Client: The target is the ribosomal silencing factor RsfS from Alphaproteobacteria.
Target sequence: MLNNKKFEIKKIVEHVKELLDKDKAEDIIEIDLKESSSFADIMIIATASNARLVKAISSHIVEGLKGFDVMPKVEGYNQSDWVLIDAGDLIVNILRPEVREFYKIEKIWSVYSGNINTEEFPKLDP
Starting binder sequence: GAEEFIRKLRRYFRGEESLDALIRYMQEASGADASLVERFAKMIEEQARAQGISPDEFLDQAEEALQ
None of these binders has been made or tested; the structures and the binding effects alike are computed predictions. The first variant makes two replacements in the starting binder, which is the first reference: alanine 29 to glycine and leucine 36 to glycine. Ala29, in helix 2, rests against the target's Phe102. Leu36, in helix 3, touches the target's Glu75, Trp82, Val83 and Leu84. If the reference acquires both, which direction would binding move?

Consultant: Downward, most likely, and by a large margin. Gly29 keeps only a faint contact with the target's Phe102, and Gly36 only faint ones with its Glu75 and Leu84. Glycine has no side chain to fill either place, which probably explains the loss, though the pair doesn't show how much each replacement costs. The starting binder stays the reference.

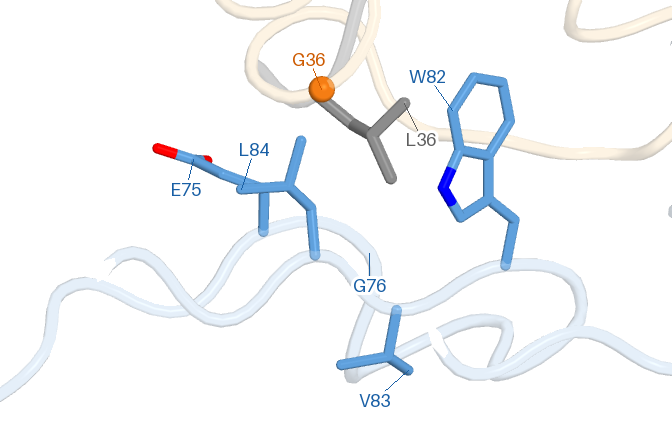
Leucine 36 to glycine, with the old side chain in gray, the replacement in orange and the target's Glu75, Gly76, Trp82, Val83 and Leu84 in blue. Throughout, dashed lines are the polar contacts of just the one model drawn; the discussion ignores those that don't recur across predictions.

Client: Next is glutamine 61 to glutamate. Gln61, in helix 4, lies against the target's Val111 and Tyr112 and hydrogen-bonds to Tyr112. What is the predicted consequence for target engagement?

Consultant: Probably no change. Glu61 still touches the target's Val111 but loses Tyr112, while Gln47 gains a hydrogen bond to the target's Ser37. The lost and gained contacts may roughly offset each other. The reference is unchanged.

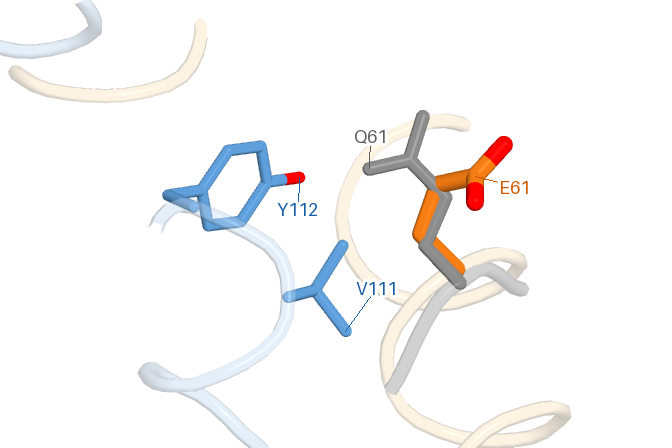
Glutamine 61 to glutamate, near the target's Val111 and Tyr112.

Client: Now a double variant: tyrosine 25 to tryptophan and glutamine 47 to glutamate. Tyr25, in helix 2, sits on the target's Phe102. Gln47, in helix 3, hydrogen-bonds to the target's Ser36 and also contacts Phe39, Trp109 and Tyr112. Is this likely to strengthen binding?

Consultant: Yes, likely. Trp25 stays on the target's Phe102. Glu47 keeps its earlier contacts and is modelled with added hydrogen bonds to Ser38 and Tyr112, one of them from its own backbone to Ser38. A charged, strongly polar side chain plausibly suits this hydroxyl-rich patch, but the two replacements aren't separated. Both carry forward, so the reference now has Trp25 and Glu47.

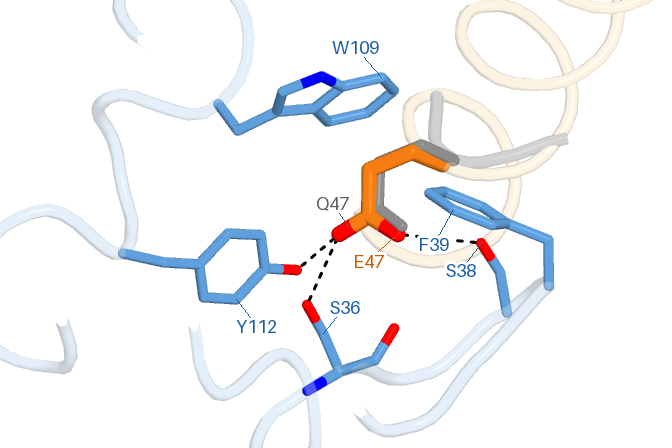
Glutamine 47 to glutamate, near the target's Ser36, Ser38, Phe39, Trp109 and Tyr112.

Client: On that reference, take leucine 36 to glutamate with leucine 59 to alanine. Leu36 still touches the target's Glu75, Trp82, Val83 and Leu84; Leu59, in helix 4, only grazes its Ile108. Would this make the binder worse at binding the target or better?

Consultant: Much worse, by prediction. Neither new residue can be placed reliably against the target, so there are no contacts to describe. Glu36 would bring negative charge to a largely nonpolar spot beside the target's own Glu75, a likely source of trouble, though the share due to Ala59 is unknown. The reference stays as it was.

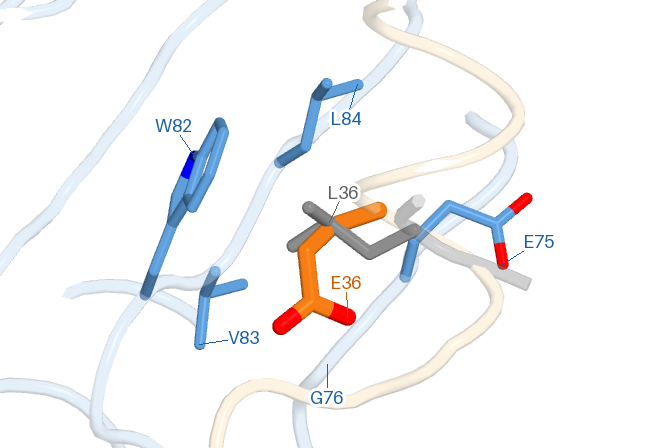
Leucine 36 to glutamate, near the target's Glu75, Gly76, Trp82, Val83 and Leu84.

Client: The next variant pairs glutamine 51 to asparagine with isoleucine 53 to valine. Gln51, in helix 3, makes only slight contact with the target's Ser36, Val111 and Tyr112. Ile53, in a loop, has no steady contact. In a hypothetical where the reference acquires both, which way does binding go?

Consultant: Probably nowhere; it stays flat. Asn51 is modelled with a hydrogen bond to the target's Tyr112, and Val53 still touches nothing steadily. Both replacements are conservative and sit where little contact was at stake, which fits the flat prediction. Neither is carried forward.

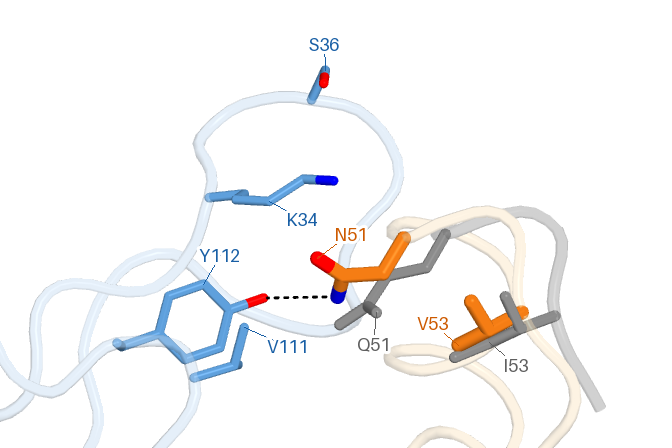
Glutamine 51 to asparagine and isoleucine 53 to valine, near the target's Lys34, Ser36, Val111 and Tyr112.

Client: Consider alanine 2 to leucine with arginine 39 to valine. Ala2, in helix 1, shares a backbone-to-backbone hydrogen bond with the target's Phe102 and touches Lys104. Arg39, in helix 3, lies on the target's Leu84 and forms a salt bridge with Asp86. What would this do to target engagement?

Consultant: Probably weaken it. Leu2 keeps the backbone bond and Lys104, and adds the target's Lys107 and Ile108. Val39 touches Glu75 and Leu84 but has no charge to pair with Asp86. That lost salt bridge is a plausible cost, though the pair can't prove it. The reference holds.

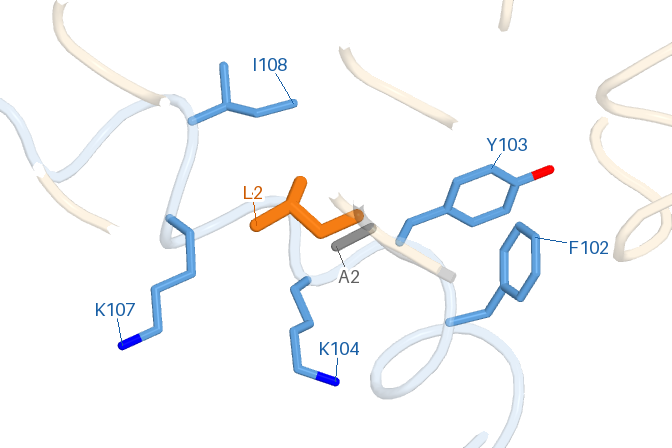
Alanine 2 to leucine, near the target's Phe102, Tyr103, Lys104, Lys107 and Ile108.

Client: Phenylalanine 5 to valine comes alone. Phe5, in helix 1, covers the target's Tyr103 and Ile108. Is the replacement likely to strengthen binding?

Consultant: No, it probably weakens it. Val5 reaches the target's Phe102 and Tyr103 but no longer Ile108. Valine is smaller and not aromatic, so it likely fills this nonpolar site less well. Phe5 stays in the reference.

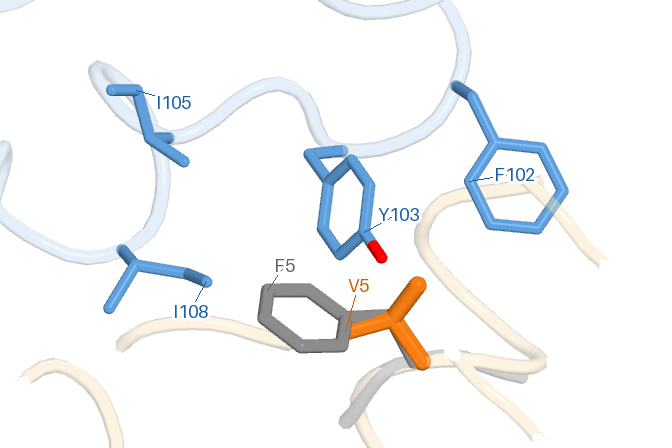
Phenylalanine 5 to valine, near the target's Phe102, Tyr103, Ile105 and Ile108.

Client: What about phenylalanine 58 to tryptophan? Phe58, in helix 4, rests on the target's Ile108 and Trp109. Hypothetically, better or worse?

Consultant: Worse, according to the model. Trp58 keeps both contacts and adds the target's Tyr112, with hydrogen bonds from both its side chain and its backbone. Meanwhile Phe40 loses the target's Ile108 and Ala50 loses Ser38. The larger side chain may crowd its surroundings, at a cost the new bonds don't repay. The reference keeps Phe58.

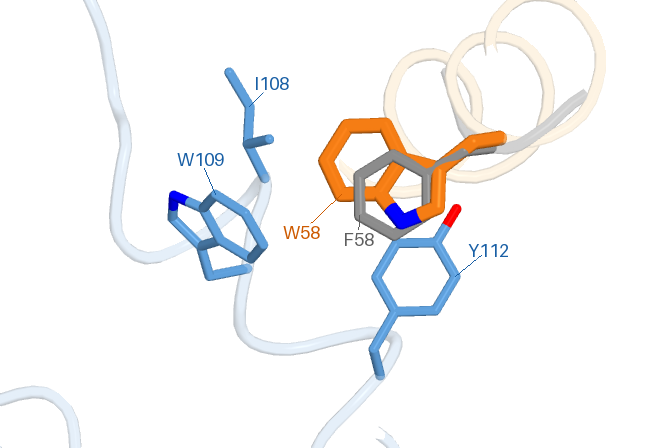
Phenylalanine 58 to tryptophan, near the target's Ile108, Trp109 and Tyr112.

Client: Another pair: methionine 26 to phenylalanine and serine 30 to leucine. Met26, in helix 2, touches the target's Trp82 and Tyr103, and its backbone hydrogen-bonds to Tyr103. Ser30, in the following loop, contacts Val99 and Tyr103. If the reference takes on both, where does binding move?

Consultant: Downward, most likely. Phe26 keeps both side-chain contacts but loses the backbone bond to the target's Tyr103. Leu30 keeps its contacts and adds Phe102. The missing hydrogen bond may matter more than the extra nonpolar contact, but the two effects can't be told apart. Neither replacement is kept.

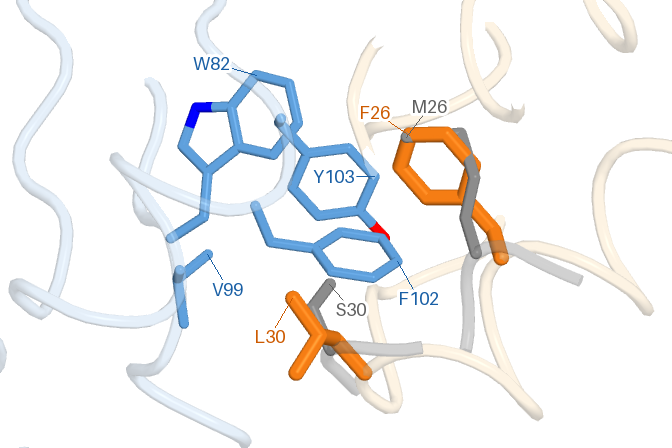
Serine 30 to leucine and methionine 26 to phenylalanine, near the target's Trp82, Val99, Phe102 and Tyr103.

Client: Now leucine 36 to proline with methionine 43 to glutamine. Leu36 has the contacts described before. Met43, also in helix 3, lies among the target's Phe39, Leu84, Ile91 and Trp109. What consequence is predicted?

Consultant: Probably no change in engagement. Pro36 still touches the target's Glu75, Trp82 and Leu84, and adds Gly76 while losing Val83. Gln43 keeps Phe39 and Trp109 only. Proline is at least nonpolar, which may help it pass where glutamate did not, but a joint result could also hide opposing effects. The reference is unchanged.

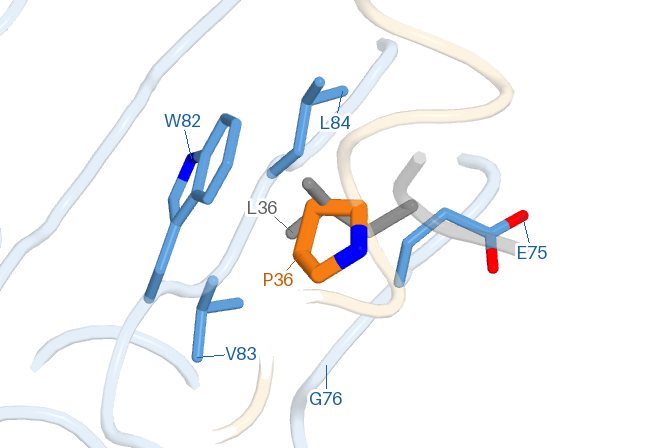
Leucine 36 to proline, near the target's Glu75, Gly76, Trp82, Val83 and Leu84.

Client: Next, serine 30 to threonine with phenylalanine 58 to tyrosine. Ser30 touches the target's Val99 and Tyr103; Phe58 touches Ile108 and Trp109. Is the pair likely to strengthen binding?

Consultant: Yes, likely. Thr30 adds contact with the target's Phe102 and a hydrogen bond to Tyr103. Tyr58 keeps both earlier contacts, and its side chain hydrogen-bonds to the backbone of Ile108. Threonine offers both a methyl and a hydroxyl group, which plausibly suits this mixed site, though the gain belongs to the pair. Both carry forward, joining Trp25 and Glu47 in the reference.

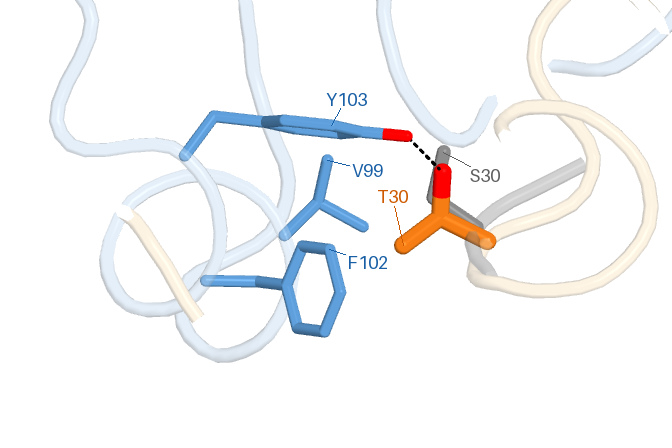
Serine 30 to threonine, near the target's Val99, Phe102 and Tyr103.

Client: Position 30 again: threonine 30 to tyrosine. Thr30 now contacts the target's Val99, Phe102 and Tyr103, with the hydrogen bond to Tyr103. Would this make the binder better or worse?

Consultant: Worse, by prediction. Tyr30 keeps those three neighbors and adds the target's Glu98, but the hydrogen bond to Tyr103 disappears. Extra size and contact probably don't make up for it. Thr30 stays in the reference.

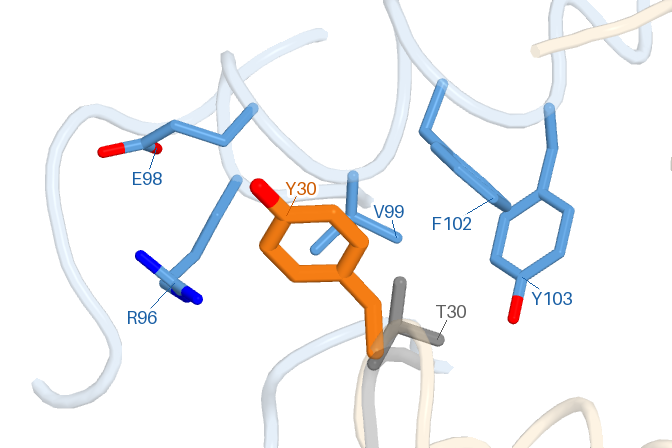
Threonine 30 to tyrosine, near the target's Arg96, Glu98, Val99, Phe102 and Tyr103.

Client: And tyrosine 58 to methionine? Tyr58 contacts the target's Ile108 and Trp109 and hydrogen-bonds to the backbone of Ile108. Which direction would binding move?

Consultant: Upward, most likely. Met58 gives up the hydrogen bond but keeps both the target's Ile108 and Trp109, and Ala50 gains contact with Ser37. A flexible, nonpolar side chain probably suits this surface better than a polar aromatic one. Met58 replaces Tyr58 in the reference.

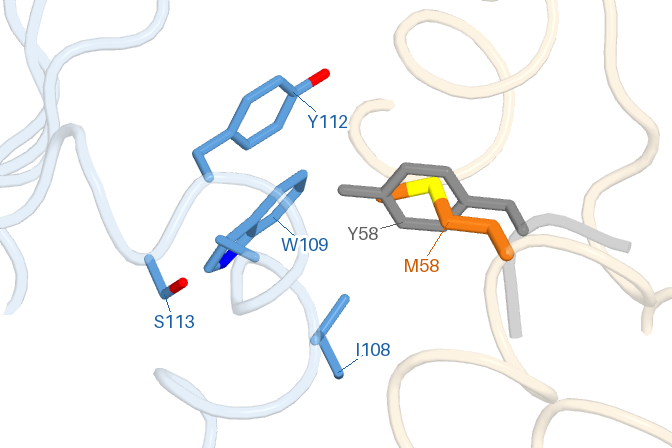
Tyrosine 58 to methionine, near the target's Ile108, Trp109, Tyr112 and Ser113.

Client: Take methionine 43 to aspartate, this time alone. The binder's Met43 touches the target's Phe39, Met43, Ile91 and Trp109. What happens to engagement?

Consultant: It probably weakens. Asp43 keeps the target's Phe39 and Trp109 but loses its Met43 and Ile91. Glu47 also loses its hydrogen bond to the target's Tyr112. A short, negatively charged side chain is likely a poor match for these nonpolar neighbors. The reference keeps Met43.

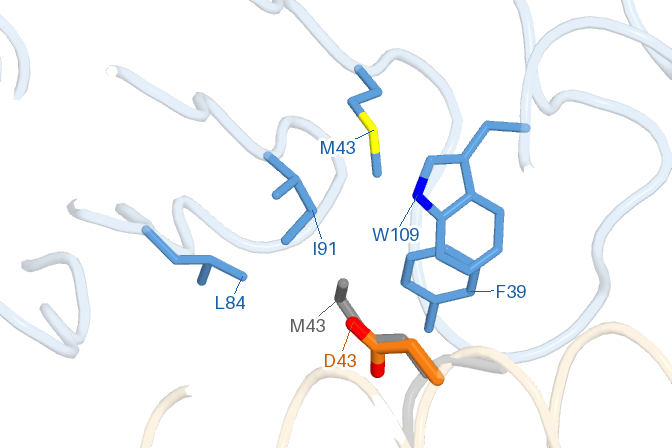
Methionine 43 to aspartate, near the target's Phe39, Met43, Leu84, Ile91 and Trp109.

Client: One position along helix 3, isoleucine 44 to arginine. Ile44 rests on the target's Ile108. Is this likely to strengthen binding?

Consultant: No, it probably weakens it severely. Arg44 loses the target's Ile108 and lies against Trp109 and Tyr112 instead. Nearby, Phe40 also loses Ile108, and Met26 loses its backbone bond to Tyr103. A long, charged side chain probably disrupts a site that favors a nonpolar one. Ile44 remains.

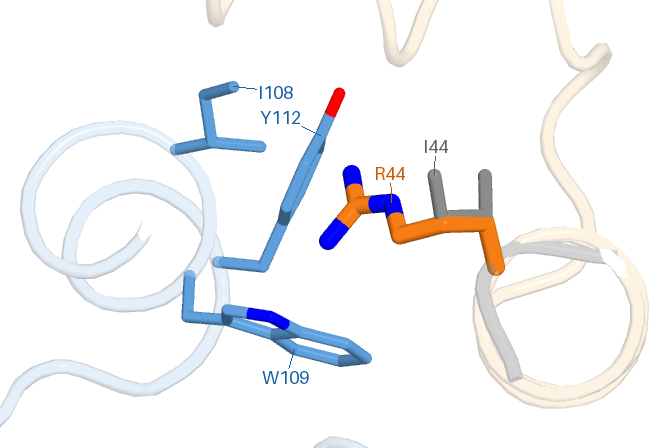
Isoleucine 44 to arginine, near the target's Ile108, Trp109 and Tyr112.

Client: Leucine 36 to glutamine, also alone. Leu36 still touches the target's Glu75, Trp82, Val83 and Leu84. Better or worse?

Consultant: Much worse, the model suggests. Gln36 hydrogen-bonds to the backbone of the target's Trp82 and still touches Trp82 and Glu75, but it loses Val83 and Leu84. One polar bond probably can't repay the lost nonpolar contact. Leu36 stays.

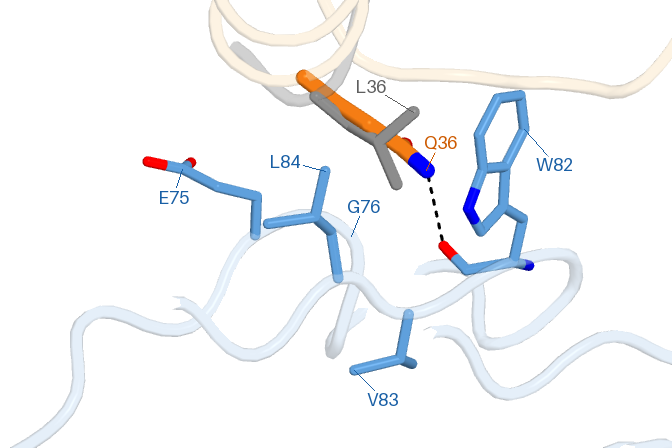
Leucine 36 to glutamine, near the target's Glu75, Gly76, Trp82, Val83 and Leu84.

Client: Then alanine 32 to asparagine. Ala32, in the loop before helix 3, makes only marginal contact with the target's Tyr103. If the reference acquires it, which way?

Consultant: Downward, most likely. Asn32 gains a hydrogen bond to the target's Tyr103, while Ala50 loses its contact with Ser37. These contacts don't really explain the drop. Ala32 stays.

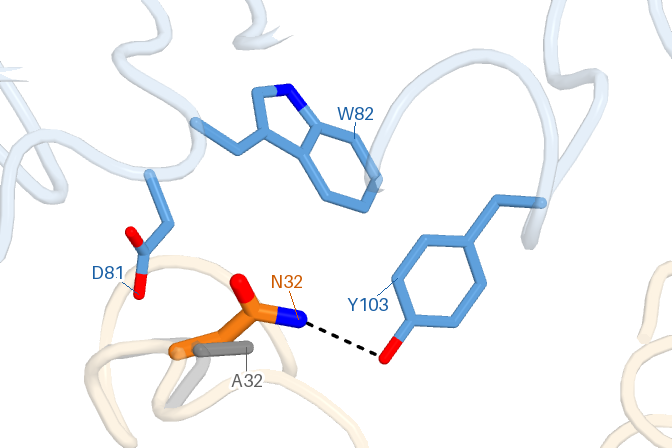
Alanine 32 to asparagine, near the target's Asp81, Trp82 and Tyr103.

Client: Which design leads at the end, and how does it compare with the start?

Consultant: The reference carrying Trp25, Thr30, Glu47 and Met58 leads, with binding predicted to be far stronger than the starting binder's.
Final binder sequence: GAEEFIRKLRRYFRGEESLDALIRWMQEATGADASLVERFAKMIEEEARAQGISPDEMLDQAEEALQ

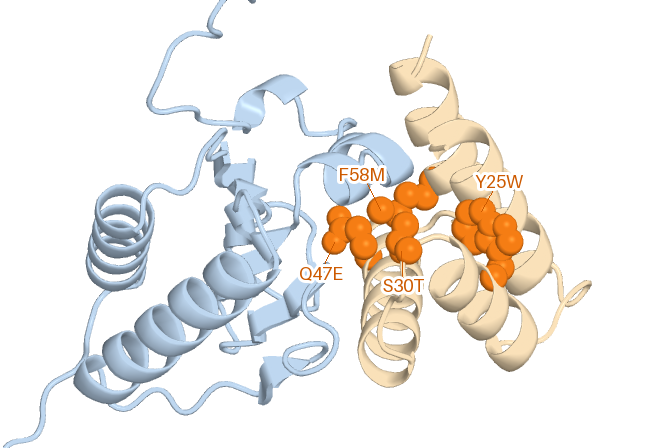
The whole final complex, with the target in pale blue, the binder in pale orange and the side chains that differ from the start as orange spheres.

Client: What does this target want from a binder?

Consultant: The predictions favor a nonpolar core on helix 3. Position 36 wants leucine: glutamine alone is costly, glycine and glutamate fail in pairs, and proline passes only alongside Gln43. Position 44 wants isoleucine rather than arginine. Position 43 favors methionine over aspartate; glutamine is tolerated only in that pair with proline.

Around this core, position 5 favors phenylalanine over the smaller valine. Position 58 favors methionine, ahead of tyrosine, while tryptophan falls short of phenylalanine. Position 30 favors threonine, small and able to hydrogen-bond to the target's Tyr103; tyrosine is worse there, and leucine did poorly in a pair.

At the edge, Glu47 suits the target's serines and Tyr112, though its gain arrived together with Trp25. Keeping Arg39 opposite the target's Asp86 looks prudent, but its loss was tested only alongside Leu2. Positions 51 and 61 seem tolerant of the modest replacements tried.

What to avoid is charge or polarity in the nonpolar core, and bulk added merely to gain contacts. A new hydrogen bond is no guarantee either: Gln36, Trp58 and Asn32 each gain one and are still predicted to bind worse.